Designing a minibinder against a Paenibacillus lipoyl-binding domain

The target was a lipoyl-binding domain-containing protein from Paenibacillus, possibly represented here by a single domain. The site comprised portions of its strands and the adjoining loops, and the binder was a helical chain of 81 residues.

Target sequence: MFIKYEVISPFRGMVESVLSQESSYVYEGESLFVIRTAERLVHISAEYNGVVTGLHVQPGDEIMPGMILAHMGESMHTILMGSD

Starting binder: DLREEKELAAQLVGETIGDYSEEDQAIMRRFLEDVDRARSSAEIKAVVRSYAGRTGRLLRAFYLTARREVLRELRARAAAR

Co-folded model of the target and the binder:
Amino acid sequence: MFIKYEVISPFRGMVESVLSQESSYVYEGESLFVIRTAERLVHISAEYNGVVTGLHVQPGDEIMPGMILAHMGESMHTILMGSD
Amino acid sequence: DLREEKELAAQLVGETIGDYSEEDQAIMRRFLEDVDRARSSAEIKAVVRSYAGRTGRLLRAFYLTARREVLRELRARAAAR
């Protein structure tokens, strides 16, 4: 089973930090970005295990709700080794 | 803690809901009502999966963010004494 998706921000704010790197493997729940909203810092986390295949934002970028921050995918190798 | 997850989710929604269209706000409020009725993480997953397309992805991202913030706060309190 392939898991491919866009990592999107549900918050308006500014990118405080980018905690992930292209081609890195991340685990479900791992923080990928820190967003500074008007009220607080929030972490955008990976929904599934997978590989970060692209980063679309950098620290200092302004973020609107629904904006794509990153692309995620899972290699066929990882799927065969770790799950169906 | 499920109750704390629901409480933080409601707070985070309240802080950001004004940034969404009126149509999306109605969907977000209905989503929170469904989450509030859920009695387990599995039921919340089912609620999240019932929304398709772009709306579903936004709601999943939103809920996972709220859940992680609760866990971070609990760990920080435990470590702080």

On the target, the site combined nonpolar residues (Ile8, Pro10, Phe11, Val42, Pro65) with charged ones (Glu6, Arg12, Glu39, Arg40, Glu47). The binder faced it with helix 1, the following loop and helix 4. All structures and effects were computed, and none was measured by experiment. Each candidate was made from, and compared with, the current lead, initially the starting design. All substitutions were in the binder.

Candidate 1. Ala10Val changed a helix 1 residue that had no steady contact with the target. The candidate ranked higher and became the current lead. Valine made no steady contact either, so any benefit was probably indirect, perhaps through fuller packing within the binder.

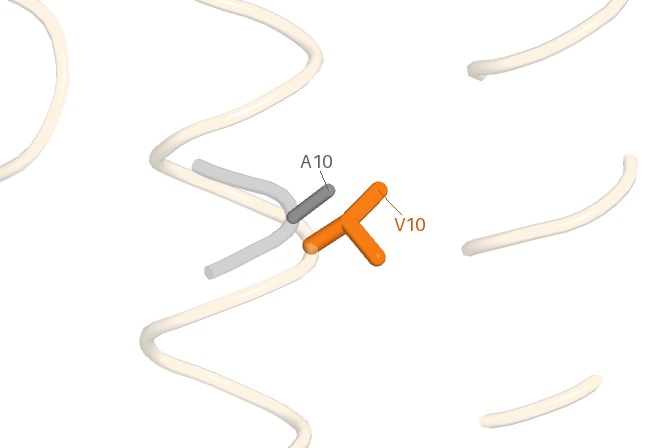
Ala10Val, with no target residue near enough to draw; close-ups show the old side chain in gray, the new one in orange and target residues in blue. Each close-up shows one of several predicted models, with close polar atoms joined by dashes; the description keeps to bonds found in a majority of the models.

Candidate 2. Asp24Asn removed a negative charge from helix 2, at a position without steady target contacts. It ranked far lower, and no reliable bound arrangement was predicted. Interface contacts did not explain this; the aspartate may have helped to hold the binder's own fold.

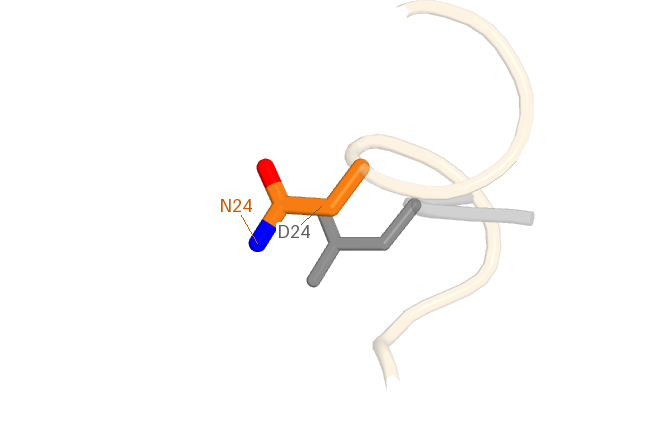
Asp24Asn, with no target residue within drawing distance.

Candidate 3. Ala42Arg put a long, charged side chain in helix 3, where alanine had not engaged the target. The ranking was essentially unchanged, and the current lead stayed. The arginine also formed no lasting contact with the target.

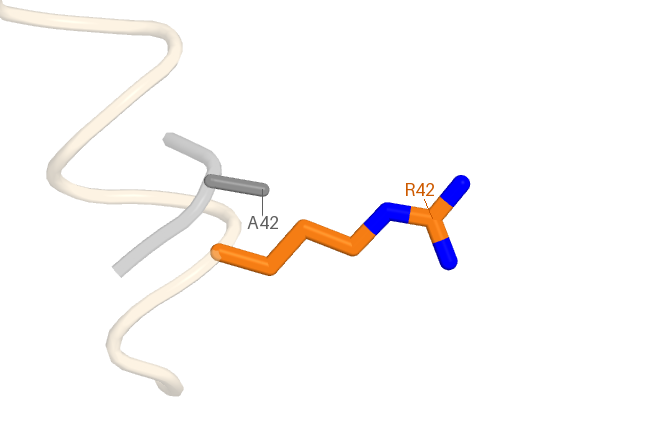
Ala42Arg, with no target residue close enough to show.

Candidate 4. Gln11Ser, Arg54Met and Leu64Asn were made together. Gln11 in helix 1 had grazed target Arg40, Arg54 in helix 3 had brushed target Ile8, Pro65 and Gly66, and Leu64 in helix 4 had rested on target Ser45. The candidate ranked about level and was not kept. Ser11 hydrogen-bonded to target Arg40, Met54 only brushed target Ile8, and Asn64 had no steady partner. Elsewhere, binder Arg57 and Arg72 gained hydrogen bonds to the target's Glu6 backbone and His43, respectively, while binder Arg68 traded its bond to the target's Gly29 backbone for packing on Ser45. Gains and losses may have cancelled.

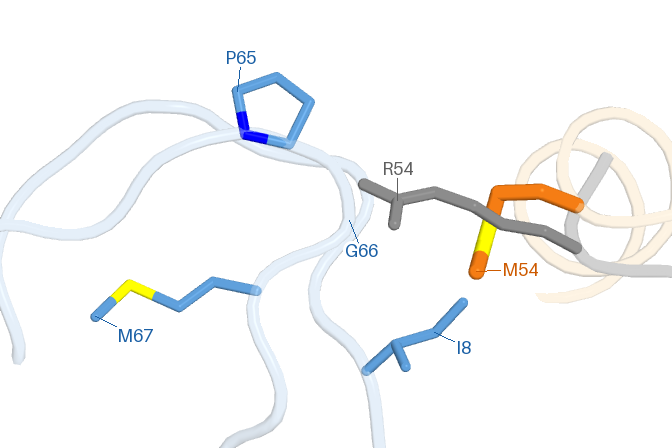
Arg54Met beside target Ile8, Pro65, Gly66 and Met67.

Candidate 5. Ala46Arg replaced a helix 3 alanine that made no steady target contact. This design ranked lower. The arginine found no target partner, and binder Thr65 gained a hydrogen bond to the backbone of target His43, so the contacts left the decline unexplained.

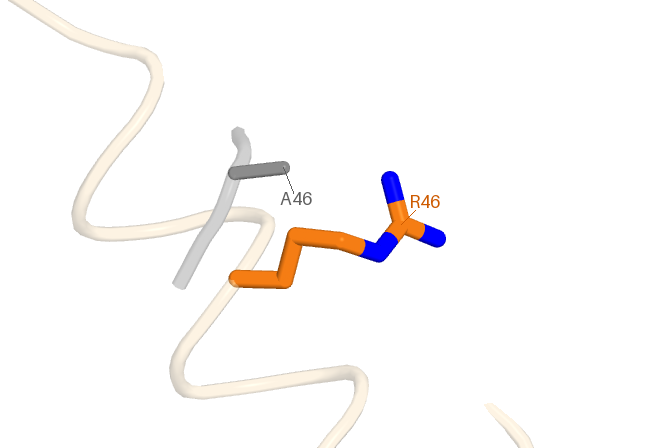
Ala46Arg, with no target residue near enough to draw.

Candidate 6. Ala61Ser added a hydroxyl to a helix 4 residue that lay against target Pro10. The result ranked lower than the current lead. Serine kept that contact, but a polar group was probably costly beside a proline ring that could offer it no hydrogen bond.

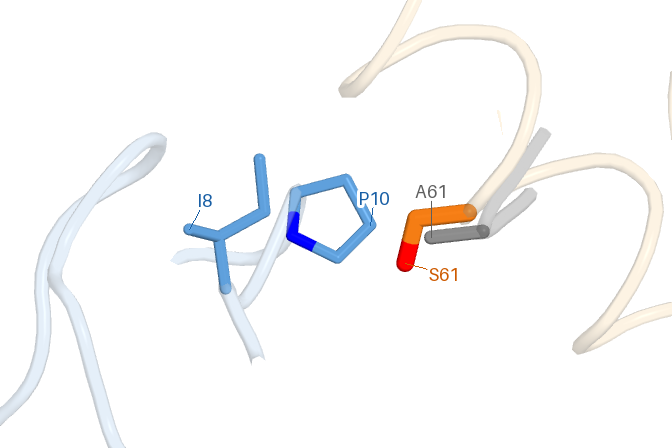
Ala61Ser with target Ile8 and Pro10.

Candidate 7. Asp24Asn and Ala26Glu in helix 2 were combined with Arg57Ala in helix 4. Of the old residues, only Arg57 had steadily engaged the target, in a salt bridge with its Glu6. The combination ranked far lower and gave no dependable complex. Alanine could not form that bridge, but Asp24Asn alone had done similar damage, so the cost of the other two substitutions remained unknown.

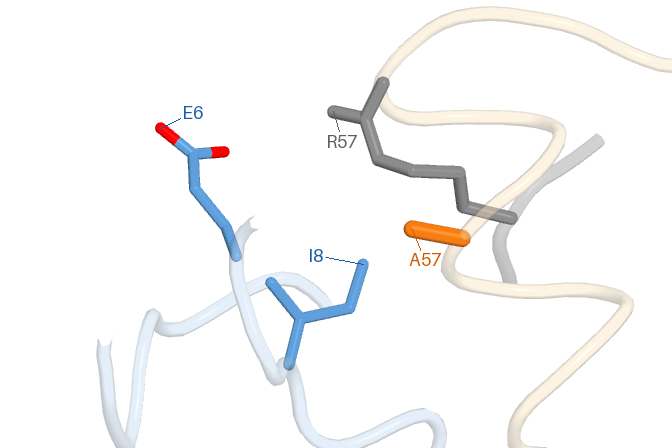
Arg57Ala with target Glu6 and Ile8.

Candidate 8. Glu15Arg, Arg57Leu and Phe62Asn altered three interface residues. Glu15 in helix 1 had formed a salt bridge with target Arg40 while lying against the like-charged Glu39. In helix 4, Arg57 had paired with target Glu6, and Phe62 had covered target Pro10 and Phe11. The candidate ranked far lower, with its placement on the target uncertain. Removing two charge pairs and an aromatic contact plausibly explained this, though their shares could not be separated.

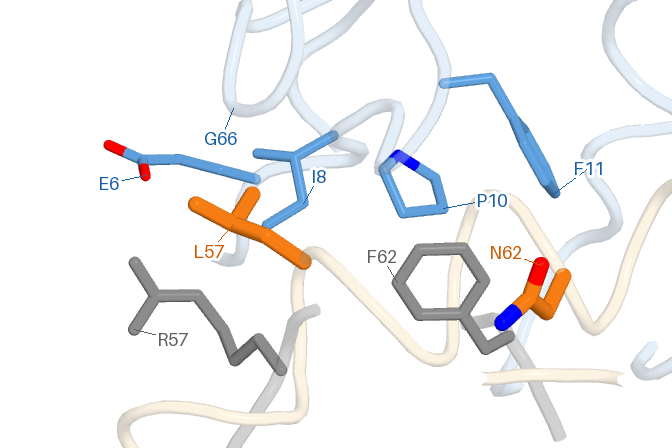
Arg57Leu and Phe62Asn, laid onto the earlier design's pose, with target Glu6, Ile8, Pro10, Phe11 and Gly66.

Candidate 9. Tyr20Asn changed the loop residue that hydrogen-bonded to the backbone of target Pro10 and lay against target Pro65. It ranked far lower. No convincing binding mode emerged, probably because asparagine was too short to reach the backbone and had no ring to set against the proline.

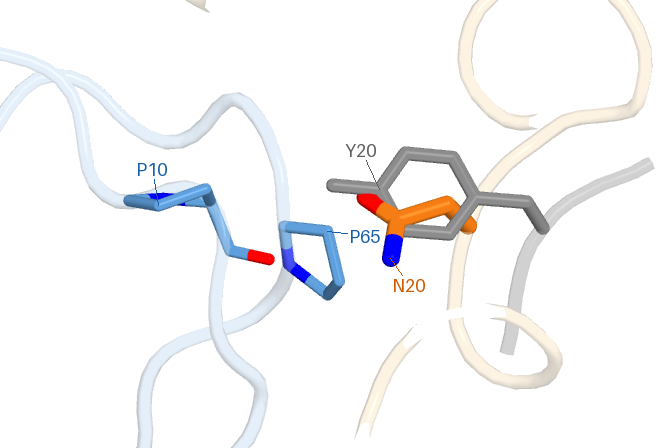
Tyr20Asn with target Pro10 and Pro65.

Candidate 10. Tyr20Phe removed only the hydroxyl from the same tyrosine, the partner of target Pro10 and Pro65. This variant ranked lower. The ring still lay on target Pro65, but the hydrogen bond to Pro10 was gone, as was the one from binder Arg68 to the target's Gly29 backbone. Alongside the larger fall with asparagine, this suggested that both ring and hydroxyl contributed.

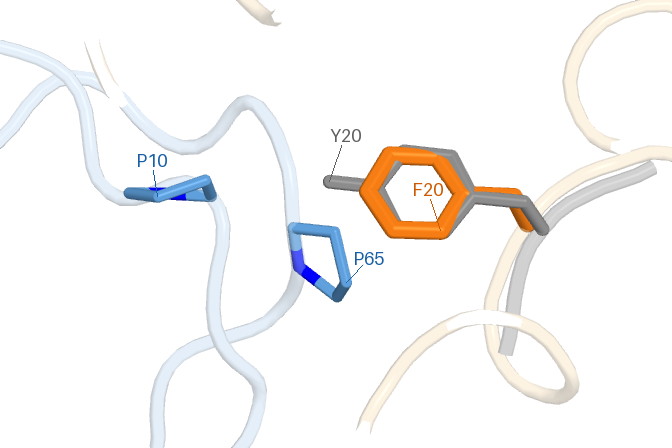
Tyr20Phe with target Pro10 and Pro65.

Candidate 11. Asp19Trp replaced a helix 1 aspartate that formed a salt bridge with target Arg12 and also touched target Pro65. The design ranked far lower, and the complex could not be modelled with confidence. Tryptophan could not balance the arginine's charge and may have been too bulky for the space.

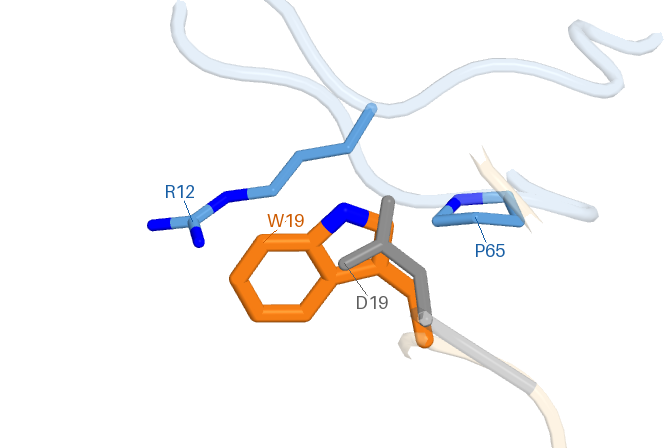
Asp19Trp with target Arg12 and Pro65.

Candidate 12. Glu23Gly in helix 2 came with Ala42Arg and Tyr51Phe in helix 3; none of the old residues had steady target contacts. The candidate ranked far higher and became the current lead, with all three carried forward. The new residues also stayed clear of the target, but helix 4's contacts shifted. Binder Leu58 left target Ile8 and gained Pro65 and Gly66, binder Thr65 exchanged target Val42 for Pro10, and binder Arg68 lost its bond to the target's Gly29 backbone. A change within the binder may have seated this helix better. Ala42Arg had been neutral alone, which hinted at the other two without isolating either.

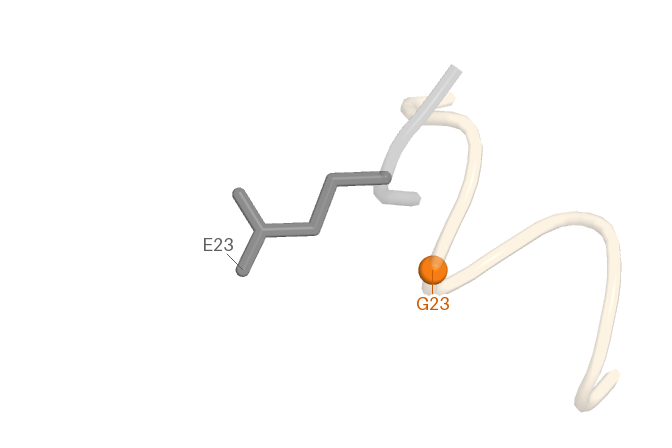
Glu23Gly, with no target residue within drawing distance.

Candidate 13. Leu64Phe enlarged a helix 4 side chain that now rested on target Glu47. It ranked lower. Phenylalanine made no steady target contact, although binder Leu58 and Ala61 both picked up target Ile8. The rigid ring may have fitted this polar edge less well than leucine.

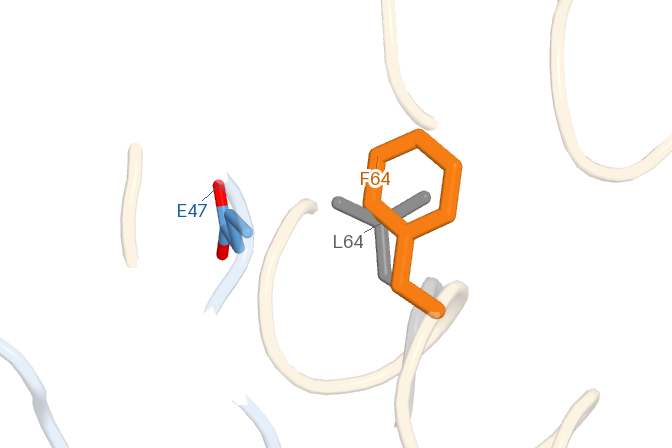
Leu64Phe with target Glu47.

Candidate 14. Glu15Lys, Arg57Lys and Arg72His were tried together. Glu15 had paired with target Arg40 beside Glu39, Arg57 had bridged to target Glu6 and touched Ile8, and Arg72 in helix 4 had leaned on target His43. The set ranked far lower and yielded no trustworthy docking. As in candidate 8, a positive residue at binder position 15 may have repelled target Arg40, but both candidates also replaced Arg57, so the cause stayed open.

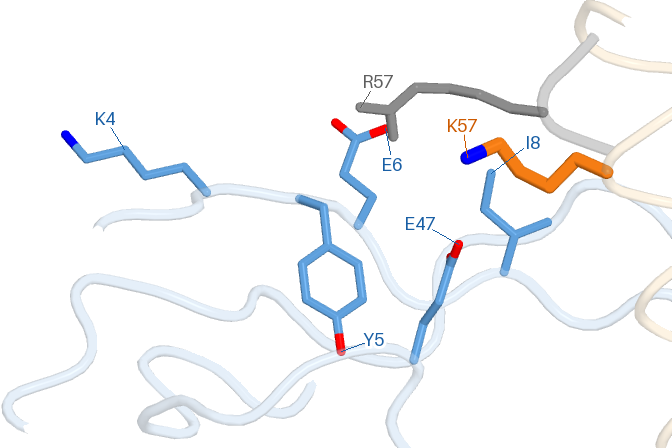
Arg57Lys, laid onto the earlier design's pose, with target Lys4, Tyr5, Glu6, Ile8 and Glu47.

Candidate 15. Ala9Tyr placed an aromatic ring in helix 1, where alanine had no steady target partner. The candidate ranked higher and took over as the current lead. Tyrosine had no such partner either, but binder Leu58 and Ala61 gained packing on target Ile8. The ring may have steadied the helical bundle; the Ile8 contacts alone were not a sufficient explanation, having also appeared in candidate 13.

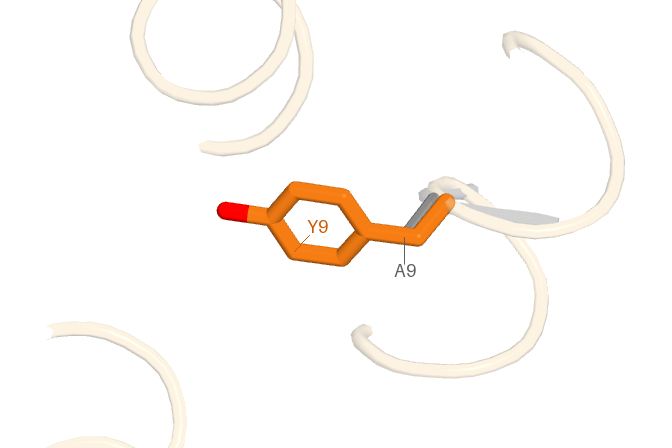
Ala9Tyr, with no target residue close enough to show.

Candidate 16. Asp19Lys was combined with Leu58Gln and Phe62Leu in helix 4. Asp19 had paired with target Arg12 and touched Pro65, Leu58 had spanned target Ile8, Pro10, Pro65 and Gly66, and Phe62 had covered target Pro10 and Phe11. This ranked far lower, with no reliable bound structure. Like charges at target Arg12, a polar amide on the nonpolar patch and the loss of a ring could each have contributed.

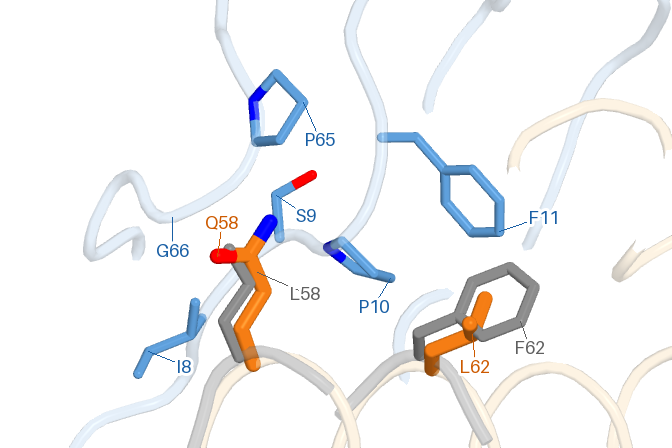
Leu58Gln and Phe62Leu with target Ile8, Ser9, Pro10, Phe11, Pro65 and Gly66.

Candidate 17. Arg60Gln, Ala61Glu and Glu69Val all lay in helix 4. Arg60 had formed a salt bridge with target Glu47, Ala61 had sat on target Ile8 and Pro10, and Glu69 had touched target Val42 and hydrogen-bonded to the His43 backbone. The candidate ranked far lower. Gln60 had no steady contact, Glu61 kept its packing but brought negative charge near target Glu47, and Val69 retained only target Val42. Binder Arg68 gained a bridge to target Glu47, but binder Arg57 lost its bridge to target Glu6, and binder Leu12 left target Arg40. Charge on the nonpolar patch was a likely contributor, consistent with Ala61Ser, though it was not isolated.

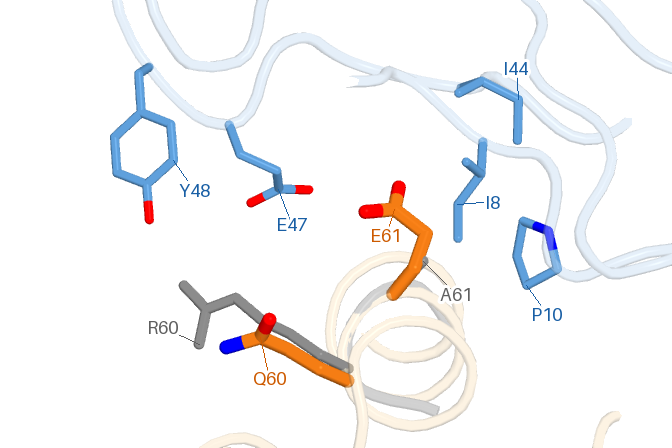
Ala61Glu and Arg60Gln with target Ile8, Pro10, Ile44, Glu47 and Tyr48.

Candidate 18. Gln11Glu, Phe62Gln and Arg68Asn were made together. Gln11 had grazed target Arg40, Phe62 had covered target Pro10 and Phe11, and Arg68 in helix 4 had rested on target Ser45. The design ranked lower. Glu11 formed a salt bridge with target Arg40, and binder Glu15 gained hydrogen bonds to target Thr37 and the Glu39 backbone. However, Gln62 kept only target Pro10, Asn68 merely brushed target Ser45, and binder Leu58 and Ala61 lost target Ile8. The added polar contacts apparently did not repay the lost packing.

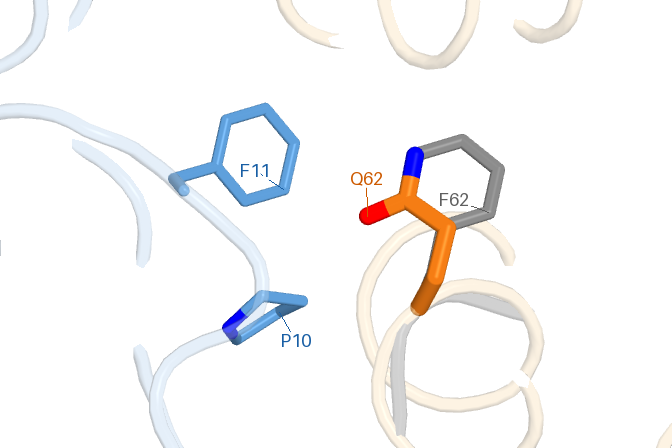
Phe62Gln with target Pro10 and Phe11.

Candidate 15 was the best design overall. It ranked far higher than the start, had a confidently predicted interface, and carried Ala9Tyr, Ala10Val, Glu23Gly, Ala42Arg and Tyr51Phe.

Final binder: DLREEKELYVQLVGETIGDYSEGDQAIMRRFLEDVDRARSSREIKAVVRSFAGRTGRLLRAFYLTARREVLRELRARAAAR

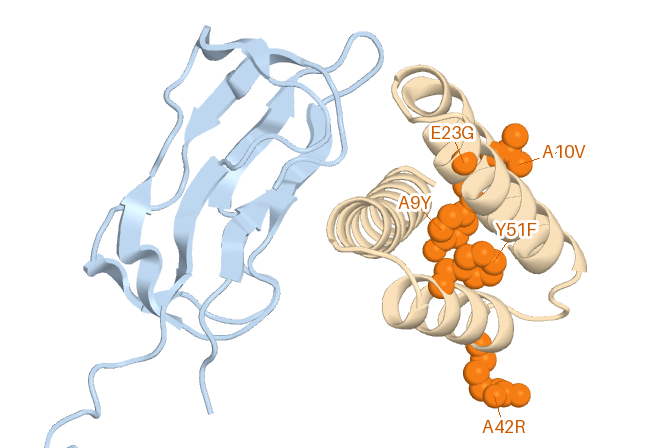
The whole final complex, with the target in pale blue, the binder in pale orange and the side chains that differ from the start as orange spheres.

The predictions favored close, largely nonpolar coverage of the target's Ile8, Pro10, Phe11 and Pro65, supplied by binder Leu12, Thr16, Leu58, Ala61, Phe62 and Thr65. Single substitutions supported a small nonpolar residue at binder position 61, leucine over phenylalanine at 64, and tyrosine at 20, whose ring met target Pro65 while its hydroxyl reached the Pro10 backbone. Leucine at 58 and an aromatic ring at 62 also appeared preferable, though both were only replaced in combinations.

Around this patch, the predictions favored complementary charges: binder Asp19 with target Arg12 and, on evidence from combined substitutions, binder Glu15 with target Arg40, binder Arg57 with target Glu6, and binder Arg60 with target Glu47. They disfavored polar groups on the nonpolar patch, positive residues facing the target's arginines, and, away from the interface, Asp24Asn and Ala46Arg. Every improvement came from residues without steady target contacts, so the predictions favored keeping the contacting side chains and refining the helices that held them in place.